# Minibinder design against a DUF1893 domain-containing protein

The target is a DUF1893 domain-containing protein from Caldiarchaeum subterraneum.

Target sequence: MKNSEAGLELLLYDEKAELSKVATRLKEFFMIADDGTVLLKKVYPQGMGRLLVYMIGRVAAKIMGRVSESSFTLGELTLLTGLRGDQLEQLLAANPYIVYVGHGRYRLNTLYLSKILDELQKLYITEQE

Starting binder: SETRVEAIEEAFRSASDPASLTIIIRAIEQRLAKLDGGDDPDYRARLEDLLERVKKQLRRAKQ

Modelled complex:
């Protein structure tokens, strides 16, 4: 029997499978262009909610093989948000869903993906018109 | 326009794929749209030059 191998395999995190489970929810927020660009489906107010949508989209684009990294540089994030780099670094450090992965790059911790999507739906339910 | 051209140039130097270049292009285009009055012609000219350079790089990256 291979019970010990099955138990150890549960420690492996399958990010593609986790995103696939929520793909229907994701398509309410964005689409991924052929070149990996995250295309927002609505005009979202500037803020952490909009940033989190972009960060989910980046991971999806990487999984689809459309970009080389699942992370953004701080420079990319400043351009996406319009925030100054020092303000943005403080916000990123304070957010429990965001991971610094070195070399000035930040990515989403997708272990929290379902919780993040629940929060985004609450944030945008009454303003999606 | 609030973002200095130098900050956009820094992002351009770090860009590694078409999606990153597209982020930069859209940021430049958004800022140019806010300058429709021509109030800062030197800043406008620098943005337009940078935009052309980033677009050229994007065309090369898509070949």
């Amino acid at each position: 029997m291979k019970n010990s191998e099955a138990g150890l395999e549960l420690l492996l995190y399958d990010e593609k499978a986790e995103l696939s489970k929520v793909a229907t929810r994701l398509k309410e927020f964005f689409m991924i262009a052929d070149d990996g660009t995250v295309l927002l489906k609505k005009v979202y107010p500037q803020g952490m909610g909009r940033l989190l949508v972009y960060m989910i989209g980046r991971v999806a684009a990487k999984i689809m093989g459309r970009v080389s990294e699942s992370s953004f540089t701080l420079g990319e994030l400043t351009l996406l948000t319009g925030l100054r780099g020092d303000q943005l670094e403080q916000l990123l450090a304070a957010n429990p869903y965001i991971v610094y992965v070195g070399h000035g790059r930040y990515r989403l911790n997708t272990l929290y993906l379902s919780k993040i999507l629940d929060e985004l739906q609450k944030l945008y339910i009454t303003e999606q018109e | 326009s609030e973002t200095r051209v130098e900050a956009i140039e820094e992002a351009f130097r770090s860009a590694s794929d078409p999606a990153s270049l597209t982020i930069i292009i859209r940021a430049i285009e958004q800022r140019l749209a806010k300058l429709d009055g021509g109030d800062d012609p030197d800043y406008r000219a620098r943005l337009e030059d940078l935009l052309e350079r980033v677009k050229k790089q994007l065309r090369r990256a898509k070949q």

All structures and effects described here come from computation, not from experiment.

## Trial 1: Arg26Glu

Arg26Glu is expected to improve binding. Arg26, in the binder's second helix, only grazes target Thr37, and the glutamate has no lasting contact. Binder Ser20 also loses its hydrogen bond to target Arg58, so the contacts do not explain the gain. This variant becomes the parent, the best design so far and the basis for further replacements.

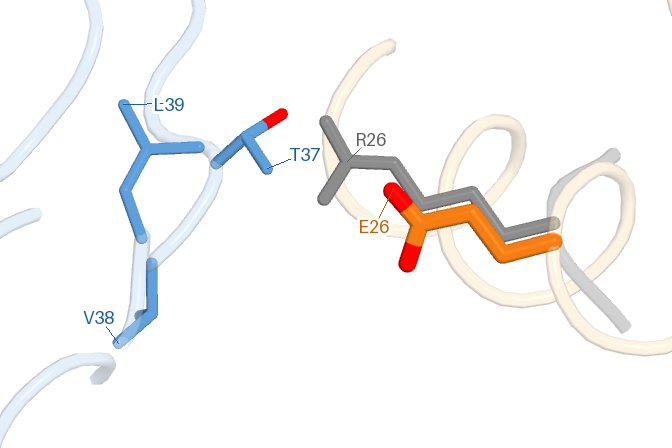
Arg26Glu near target Thr37, Val38 and Leu39, with the old side chain gray, the new one orange and target residues blue. Here and below, any dashes link polar atoms that lie close in one sampled model; the discussion ignores those that don't recur across predictions.

## Trial 2: Ser20Val

Carrying Ser20Val, the binder is predicted to bind far more weakly than the parent. Ser20, early in the second helix, hydrogen-bonds to target Glu76, whereas the variant has no reliable docked position. Valine lacks a hydroxyl and probably leaves that carboxylate facing a nonpolar group. Serine stays.

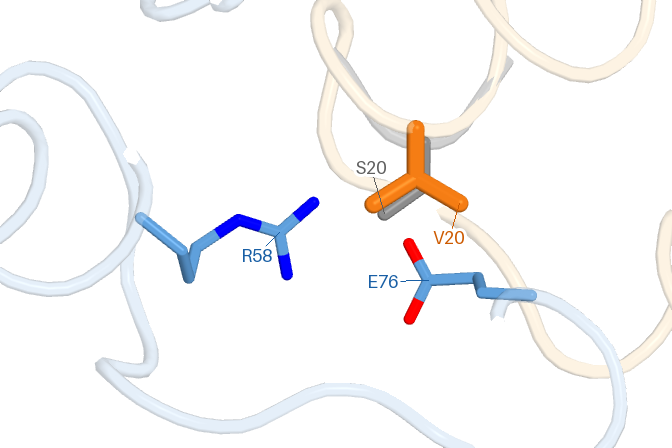
Ser20Val overlaid on the parent's pose, with target Arg58 and Glu76.

## Trial 3: Ala11Phe

Our model suggests that Ala11Phe severely hinders recognition of the target. Ala11, in the binder's first helix, rests against Gly75 in a target helix, and with phenylalanine no convincing complex forms. Glycine lets a neighboring helix come very close, which likely leaves no room for a ring. The replacement is dropped.

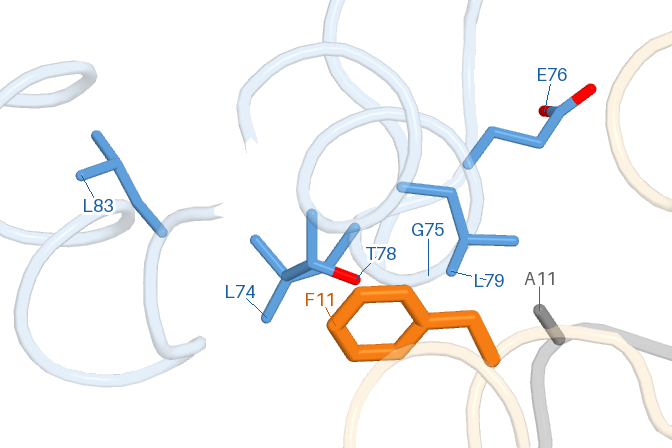
Ala11Phe overlaid on the parent's pose, with target Gly75, Glu76, Thr78 and Leu79.

## Trial 4: Ala11Thr

Under Ala11Thr, the predicted affinity moves upward. Threonine keeps the contact with target Gly75 and also reaches Glu76 and Leu79, while binder Asp17 settles against target Ser68. A modest increase in size seems to fill space that alanine leaves open, without the crowding of phenylalanine. Thr11 joins the parent.

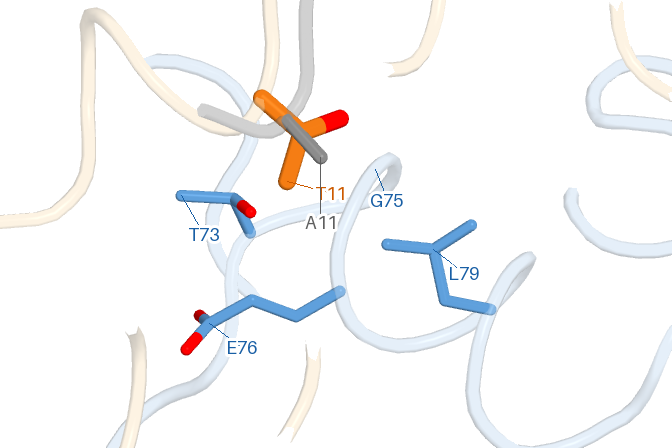
Ala11Thr beside target Thr73, Gly75, Glu76 and Leu79.

## Trial 5: Arg4Phe + Ile8Gly + Ala33Val

Arg4Phe + Ile8Gly + Ala33Val is expected to weaken binding greatly. In the first helix, Phe4 meets target Leu79 where arginine has no stable contact, and position 8 skims Leu79 as either residue. Position 33, in the second helix, stays out of the interface.

Binder Ala7 gains target Thr78 and Leu79, but binder Thr11 loses Gly75 and Glu76, and binder Asp17 fits less closely against Ser68. The first helix may have shifted, though no single replacement can be blamed. The set is discarded.

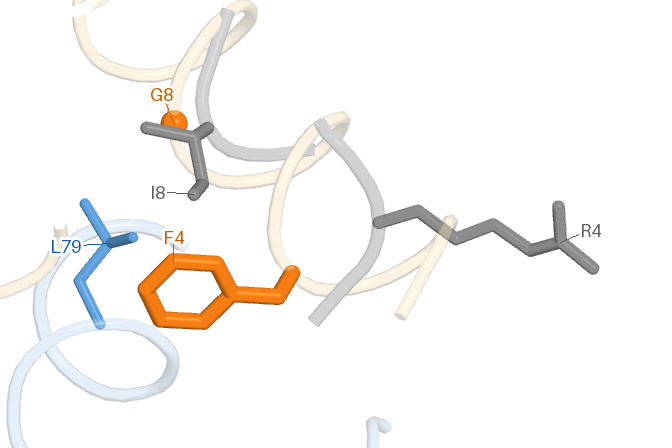
Arg4Phe and Ile8Gly near target Leu79, with the parent overlaid on the new pose.

## Trial 6: Lys62Arg

With Lys62Arg, modelled binding is essentially unchanged from the parent's. Lys62, at the end of the third helix, lies against Asp35 in a target loop and forms a salt bridge with it. Arginine keeps the bridge without the close fit, so either positive group appears to serve. Lysine remains.

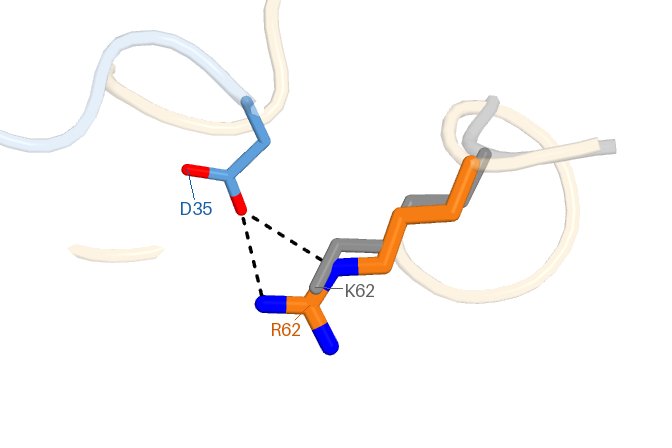
Lys62Arg beside target Asp35.

## Trial 7: Thr3Glu + Arg4Phe + Lys62Arg

Our model suggests that Thr3Glu + Arg4Phe + Lys62Arg hinders recognition of the target. Near the start of the first helix, Glu3 gains a salt bridge to target Arg84, and binder Phe4 and Ile8 come against target Leu79. Arg62 still pairs with target Asp35, without lysine's close fit. These mostly favorable-looking changes do not account for the decline, and the parent stands.

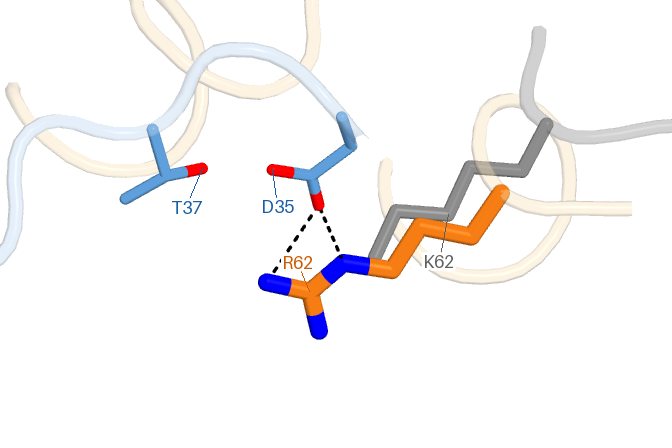
Lys62Arg with target Asp35 and Thr37.

## Trial 8: Thr3Glu

Under Thr3Glu alone, the computed affinity hardly moves. Neither threonine nor glutamate holds a contact with the target here. The bridge to target Arg84 in trial 7 may therefore depend on Phe4 positioning this end of the helix. The replacement is not kept.

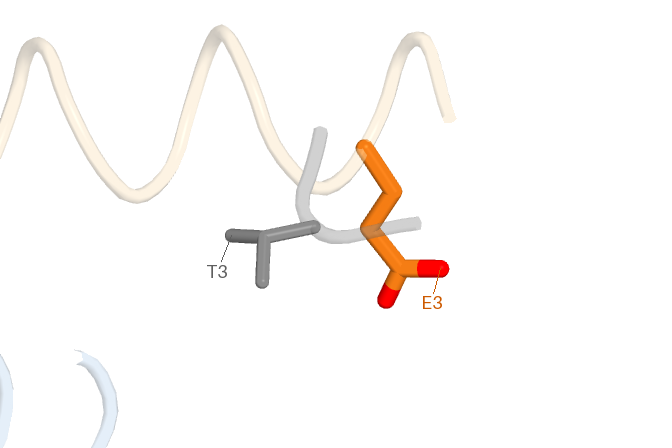
Thr3Glu with the parent overlaid on the new pose and no target residue near enough to draw.

## Trial 9: Ser20Val

Ser20Val, now in a parent containing Thr11, is expected to weaken binding sharply. The hydroxyl that bonds to target Glu76 is removed, and again the binder cannot be placed with confidence. The added contacts of Thr11 apparently cannot compensate, so Ser20 stays.

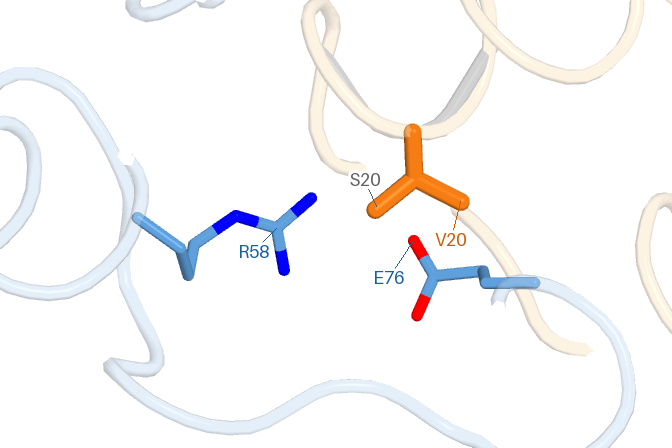
Ser20Val overlaid on the parent's pose, next to target Arg58 and Glu76.

## Trial 10: Thr3Glu + Arg4Phe + Ala61Met

Carrying Thr3Glu + Arg4Phe + Ala61Met, the binder is predicted to bind better than the parent. Positions 3 and 4, previously unengaged, now both meet the target: Glu3 lies along Arg84 and forms a salt bridge, and Phe4 covers Leu79. Binder Ala7 gains target Thr78 and Leu79, and binder Ile8 gains Leu79. Binder Thr11 gives up its snug fit against target Gly75 and Glu76, though it hydrogen-bonds to the Glu76 backbone.

Position 61, in the third helix, makes no lasting contact as either residue. Trial 7 has similar new contacts and fares worse, differing only at positions 61 and 62, so the source of the gain is unclear. All three replacements carry forward.

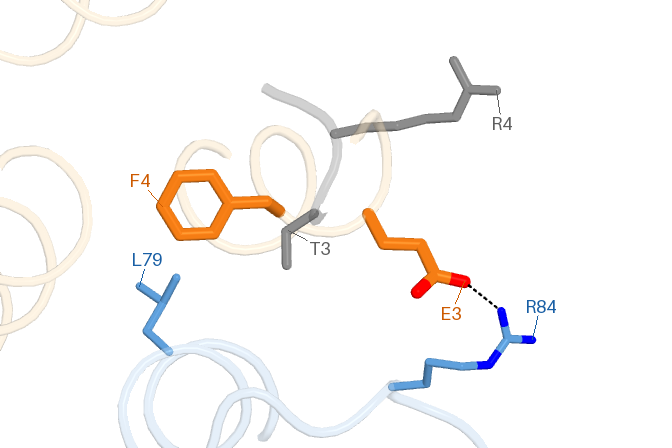
Thr3Glu and Arg4Phe beside target Arg84 and Leu79.

## Trial 11: Phe4Leu + Thr11Ile

Our model suggests that Phe4Leu + Thr11Ile strongly hinders recognition of the target. Leu4 no longer holds target Leu79. Ile11 touches target Gly75 and Leu79 but cannot make threonine's hydrogen bond to the Glu76 backbone. Binder Glu3 loses its bridge to target Arg84, and binder Ala7 loses Thr78 and Leu79. The start of the helix seems to loosen, but either replacement could be responsible. Neither is kept.

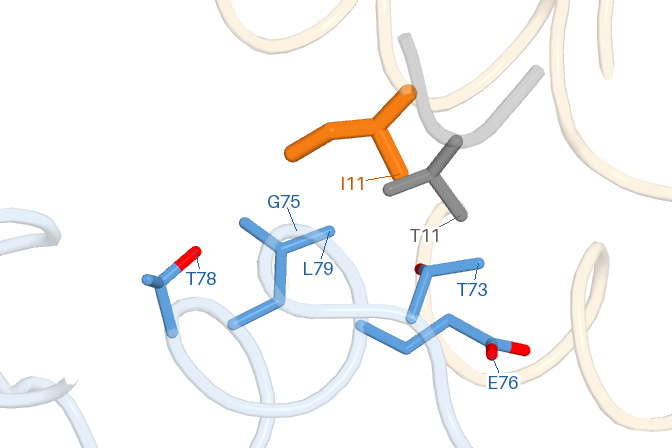
Thr11Ile among target Gly75, Glu76, Thr78 and Leu79.

## Trial 12: Ala19Arg

Under Ala19Arg, the predicted affinity falls steeply. Ala19, near the start of the second helix, sits against Gly36 in a target strand, and the arginine variant has no dependable binding mode. A spot this close to the target backbone probably cannot hold a long, charged side chain. Alanine is retained.

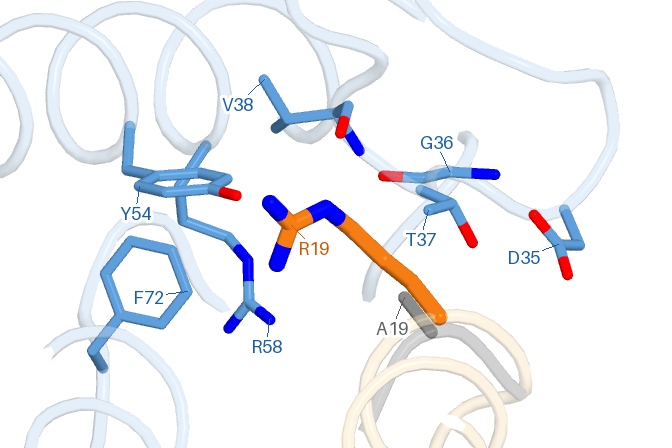
Ala19Arg overlaid on the parent's pose, with target Asp35, Gly36, Tyr54, Arg58 and Phe72.

## Trial 13: Ile23Val

Ile23Val is expected to weaken binding. From the second helix, Ile23 nestles among target Phe72, Glu76, Leu79 and Leu80, while the shorter valine reaches only the leucines. Binder Glu10 gains a hydrogen bond to the backbone of target Gly75, and binder Thr11 moves against Glu76, but these do not seem to offset an underfilled hydrophobic patch. Isoleucine stays.

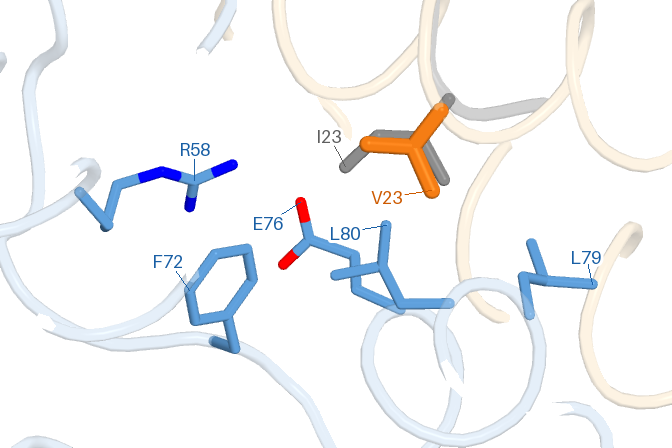
Ile23Val among target Phe72, Glu76, Leu79 and Leu80.

## Trial 14: Ile23Arg

With Ile23Arg, modelled binding is far poorer than the parent's. Isoleucine's contacts with target Phe72, Glu76, Leu79 and Leu80 give way to an uncertain docking. Burying a bulky, charged group on this largely nonpolar surface is likely much costlier than the gap valine leaves. The parent is unchanged.

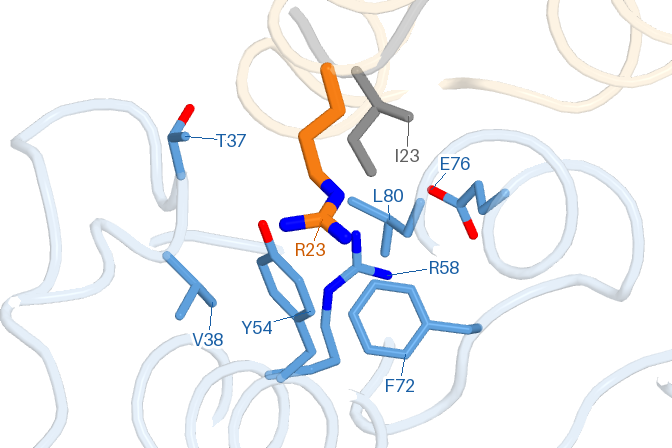
Ile23Arg overlaid on the parent's pose, with target Tyr54, Arg58, Phe72, Glu76 and Leu80.

## Trial 15: Thr11Lys

Our model suggests that Thr11Lys badly hinders recognition of the target. Thr11 touches target Leu79 and bonds to the Glu76 backbone, whereas lysine yields no trustworthy complex despite the acidic residue nearby. As with phenylalanine, the side chain is probably too large for the space between the helices. Threonine remains.

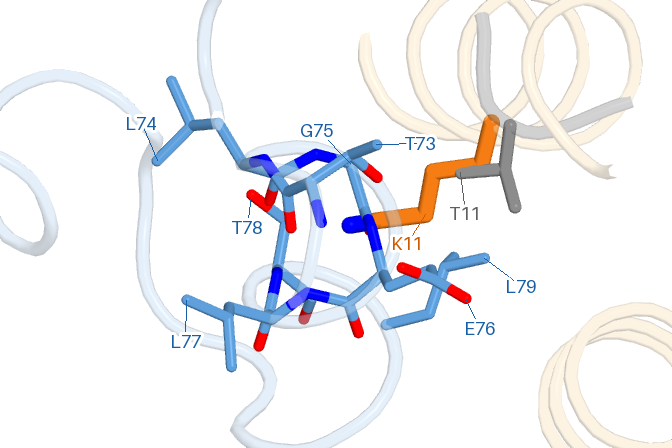
Thr11Lys overlaid on the parent's pose, with target Gly75, Glu76, Thr78 and Leu79.

## Trial 16: Phe4Tyr

Under Phe4Tyr, the computed affinity moves downward. Both rings lie on target Leu79, but binder Thr11 trades its hydrogen bond to the backbone of target Glu76 for a simple contact with that residue. The added hydroxyl finds no target partner and may nudge the helix, although the contacts leave the cause uncertain. Phe4 is kept.

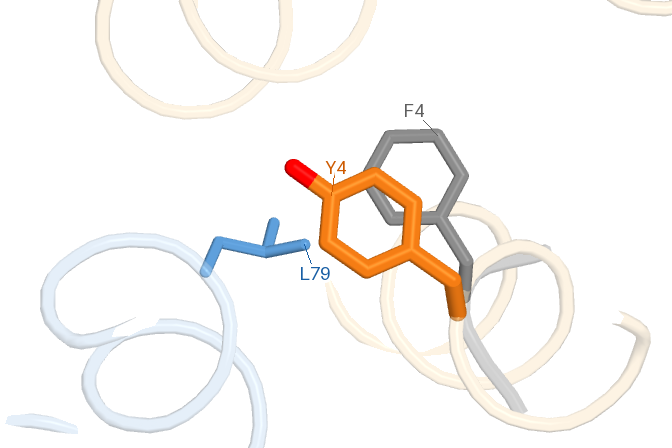
Phe4Tyr beside target Leu79.

## Trial 17: Glu10Thr

Glu10Thr is expected to weaken binding drastically. Glu10, in the first helix, only brushes target Gly75, yet the threonine variant cannot be docked reliably. So faint a contact does not explain the result, though threonine's branched side chain may destabilize the helix. Glutamate stays.

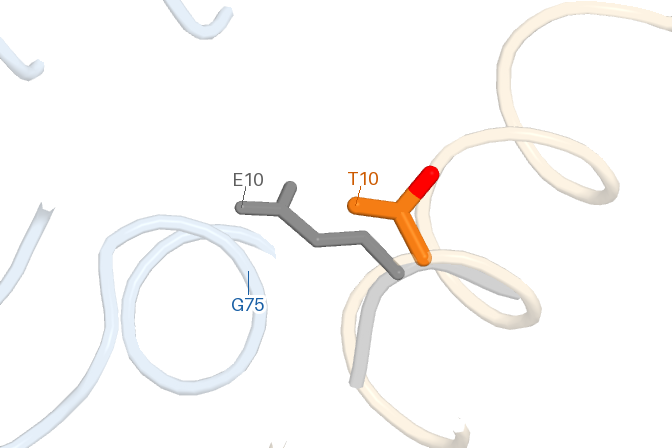
Glu10Thr overlaid on the parent's pose, near target Gly75.

## Trial 18: Glu3Asp + Ser20Ala + Lys62Trp

Carrying Glu3Asp + Ser20Ala + Lys62Trp, the binder is predicted to bind much more weakly than the parent, and no clear complex emerges. The replacements shorten the acid paired with target Arg84, remove the hydroxyl bonded to target Glu76 and take away the charge facing target Asp35. The loss of Ser20 fits the valine trials, but its share cannot be separated here. None carries forward.

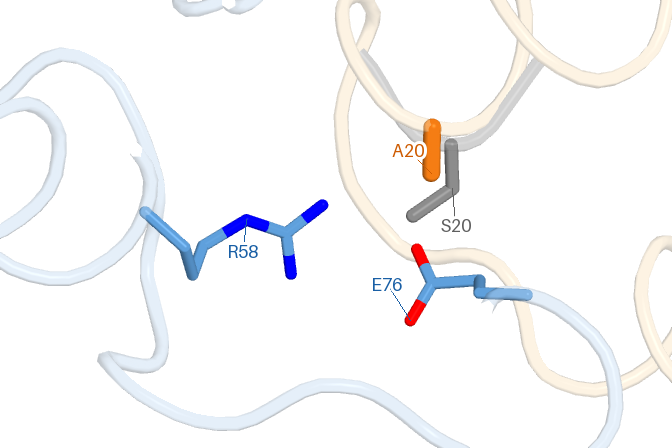
Ser20Ala overlaid on the parent's pose, with target Arg58 and Glu76.

## Trial 19: Ile8Gly + Thr22Val

Our model suggests that Ile8Gly + Thr22Val enhances recognition of the target. Gly8 keeps only a marginal contact with target Leu79, which binder Ile24 now meets. In the second helix, Val22 rests on target Thr37 as threonine does, with a methyl in place of the hydroxyl. Binder Thr11 loses its hydrogen bond to the backbone of target Glu76, so that bond appears dispensable.

The helices may close differently around Leu79, or valine may suit the Thr37 contact better, but the two effects are not isolated. Both replacements are kept.

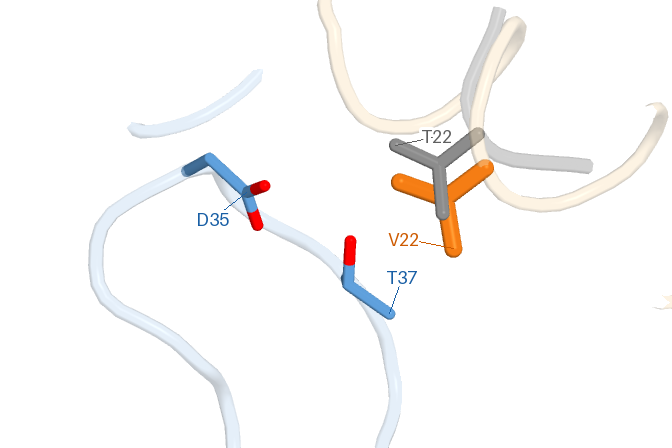
Thr22Val beside target Asp35 and Thr37.

## The best design

The design from trial 19 is the best overall, with a confidently modelled interface and far better predicted binding than the start. It carries Thr3Glu + Arg4Phe + Ile8Gly + Ala11Thr + Thr22Val + Arg26Glu + Ala61Met.

Final binder: SEEFVEAGEETFRSASDPASLVIIIEAIEQRLAKLDGGDDPDYRARLEDLLERVKKQLRRMKQ

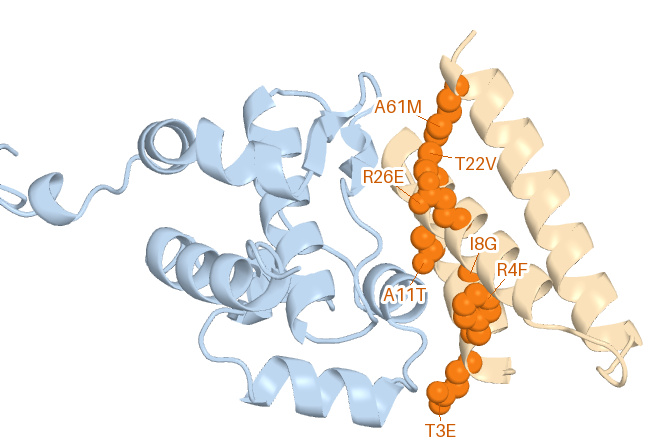
The final complex, with the target pale blue, the binder pale orange and side chains that differ from the start as orange spheres.

## What this target wants from a binder

The predictions favor covering target Leu79 from two helices, using binder Phe4, Ala7, Thr11, Ile23, Ile24 and Ala27. Position 23 does best with isoleucine, which also reaches target Phe72 and Leu80. Position 4 prefers phenylalanine to tyrosine. Close approaches call for compact side chains: threonine at binder position 11, and alanine at 19 against target Gly36.

Among polar contacts, the best supported is binder Ser20 with target Glu76. Binder Ser16 and Asp17 hydrogen-bond to target Ser68, and binder Pro18 rests on target Asp35, though none of these is varied. At the edges, binder Glu3 lies against target Arg84, and binder Val22 against target Thr37.

The predictions argue against large side chains at binder positions 11 and 19, a shorter or charged residue at 23, loss of the hydroxyl at 20, and threonine in place of Glu10.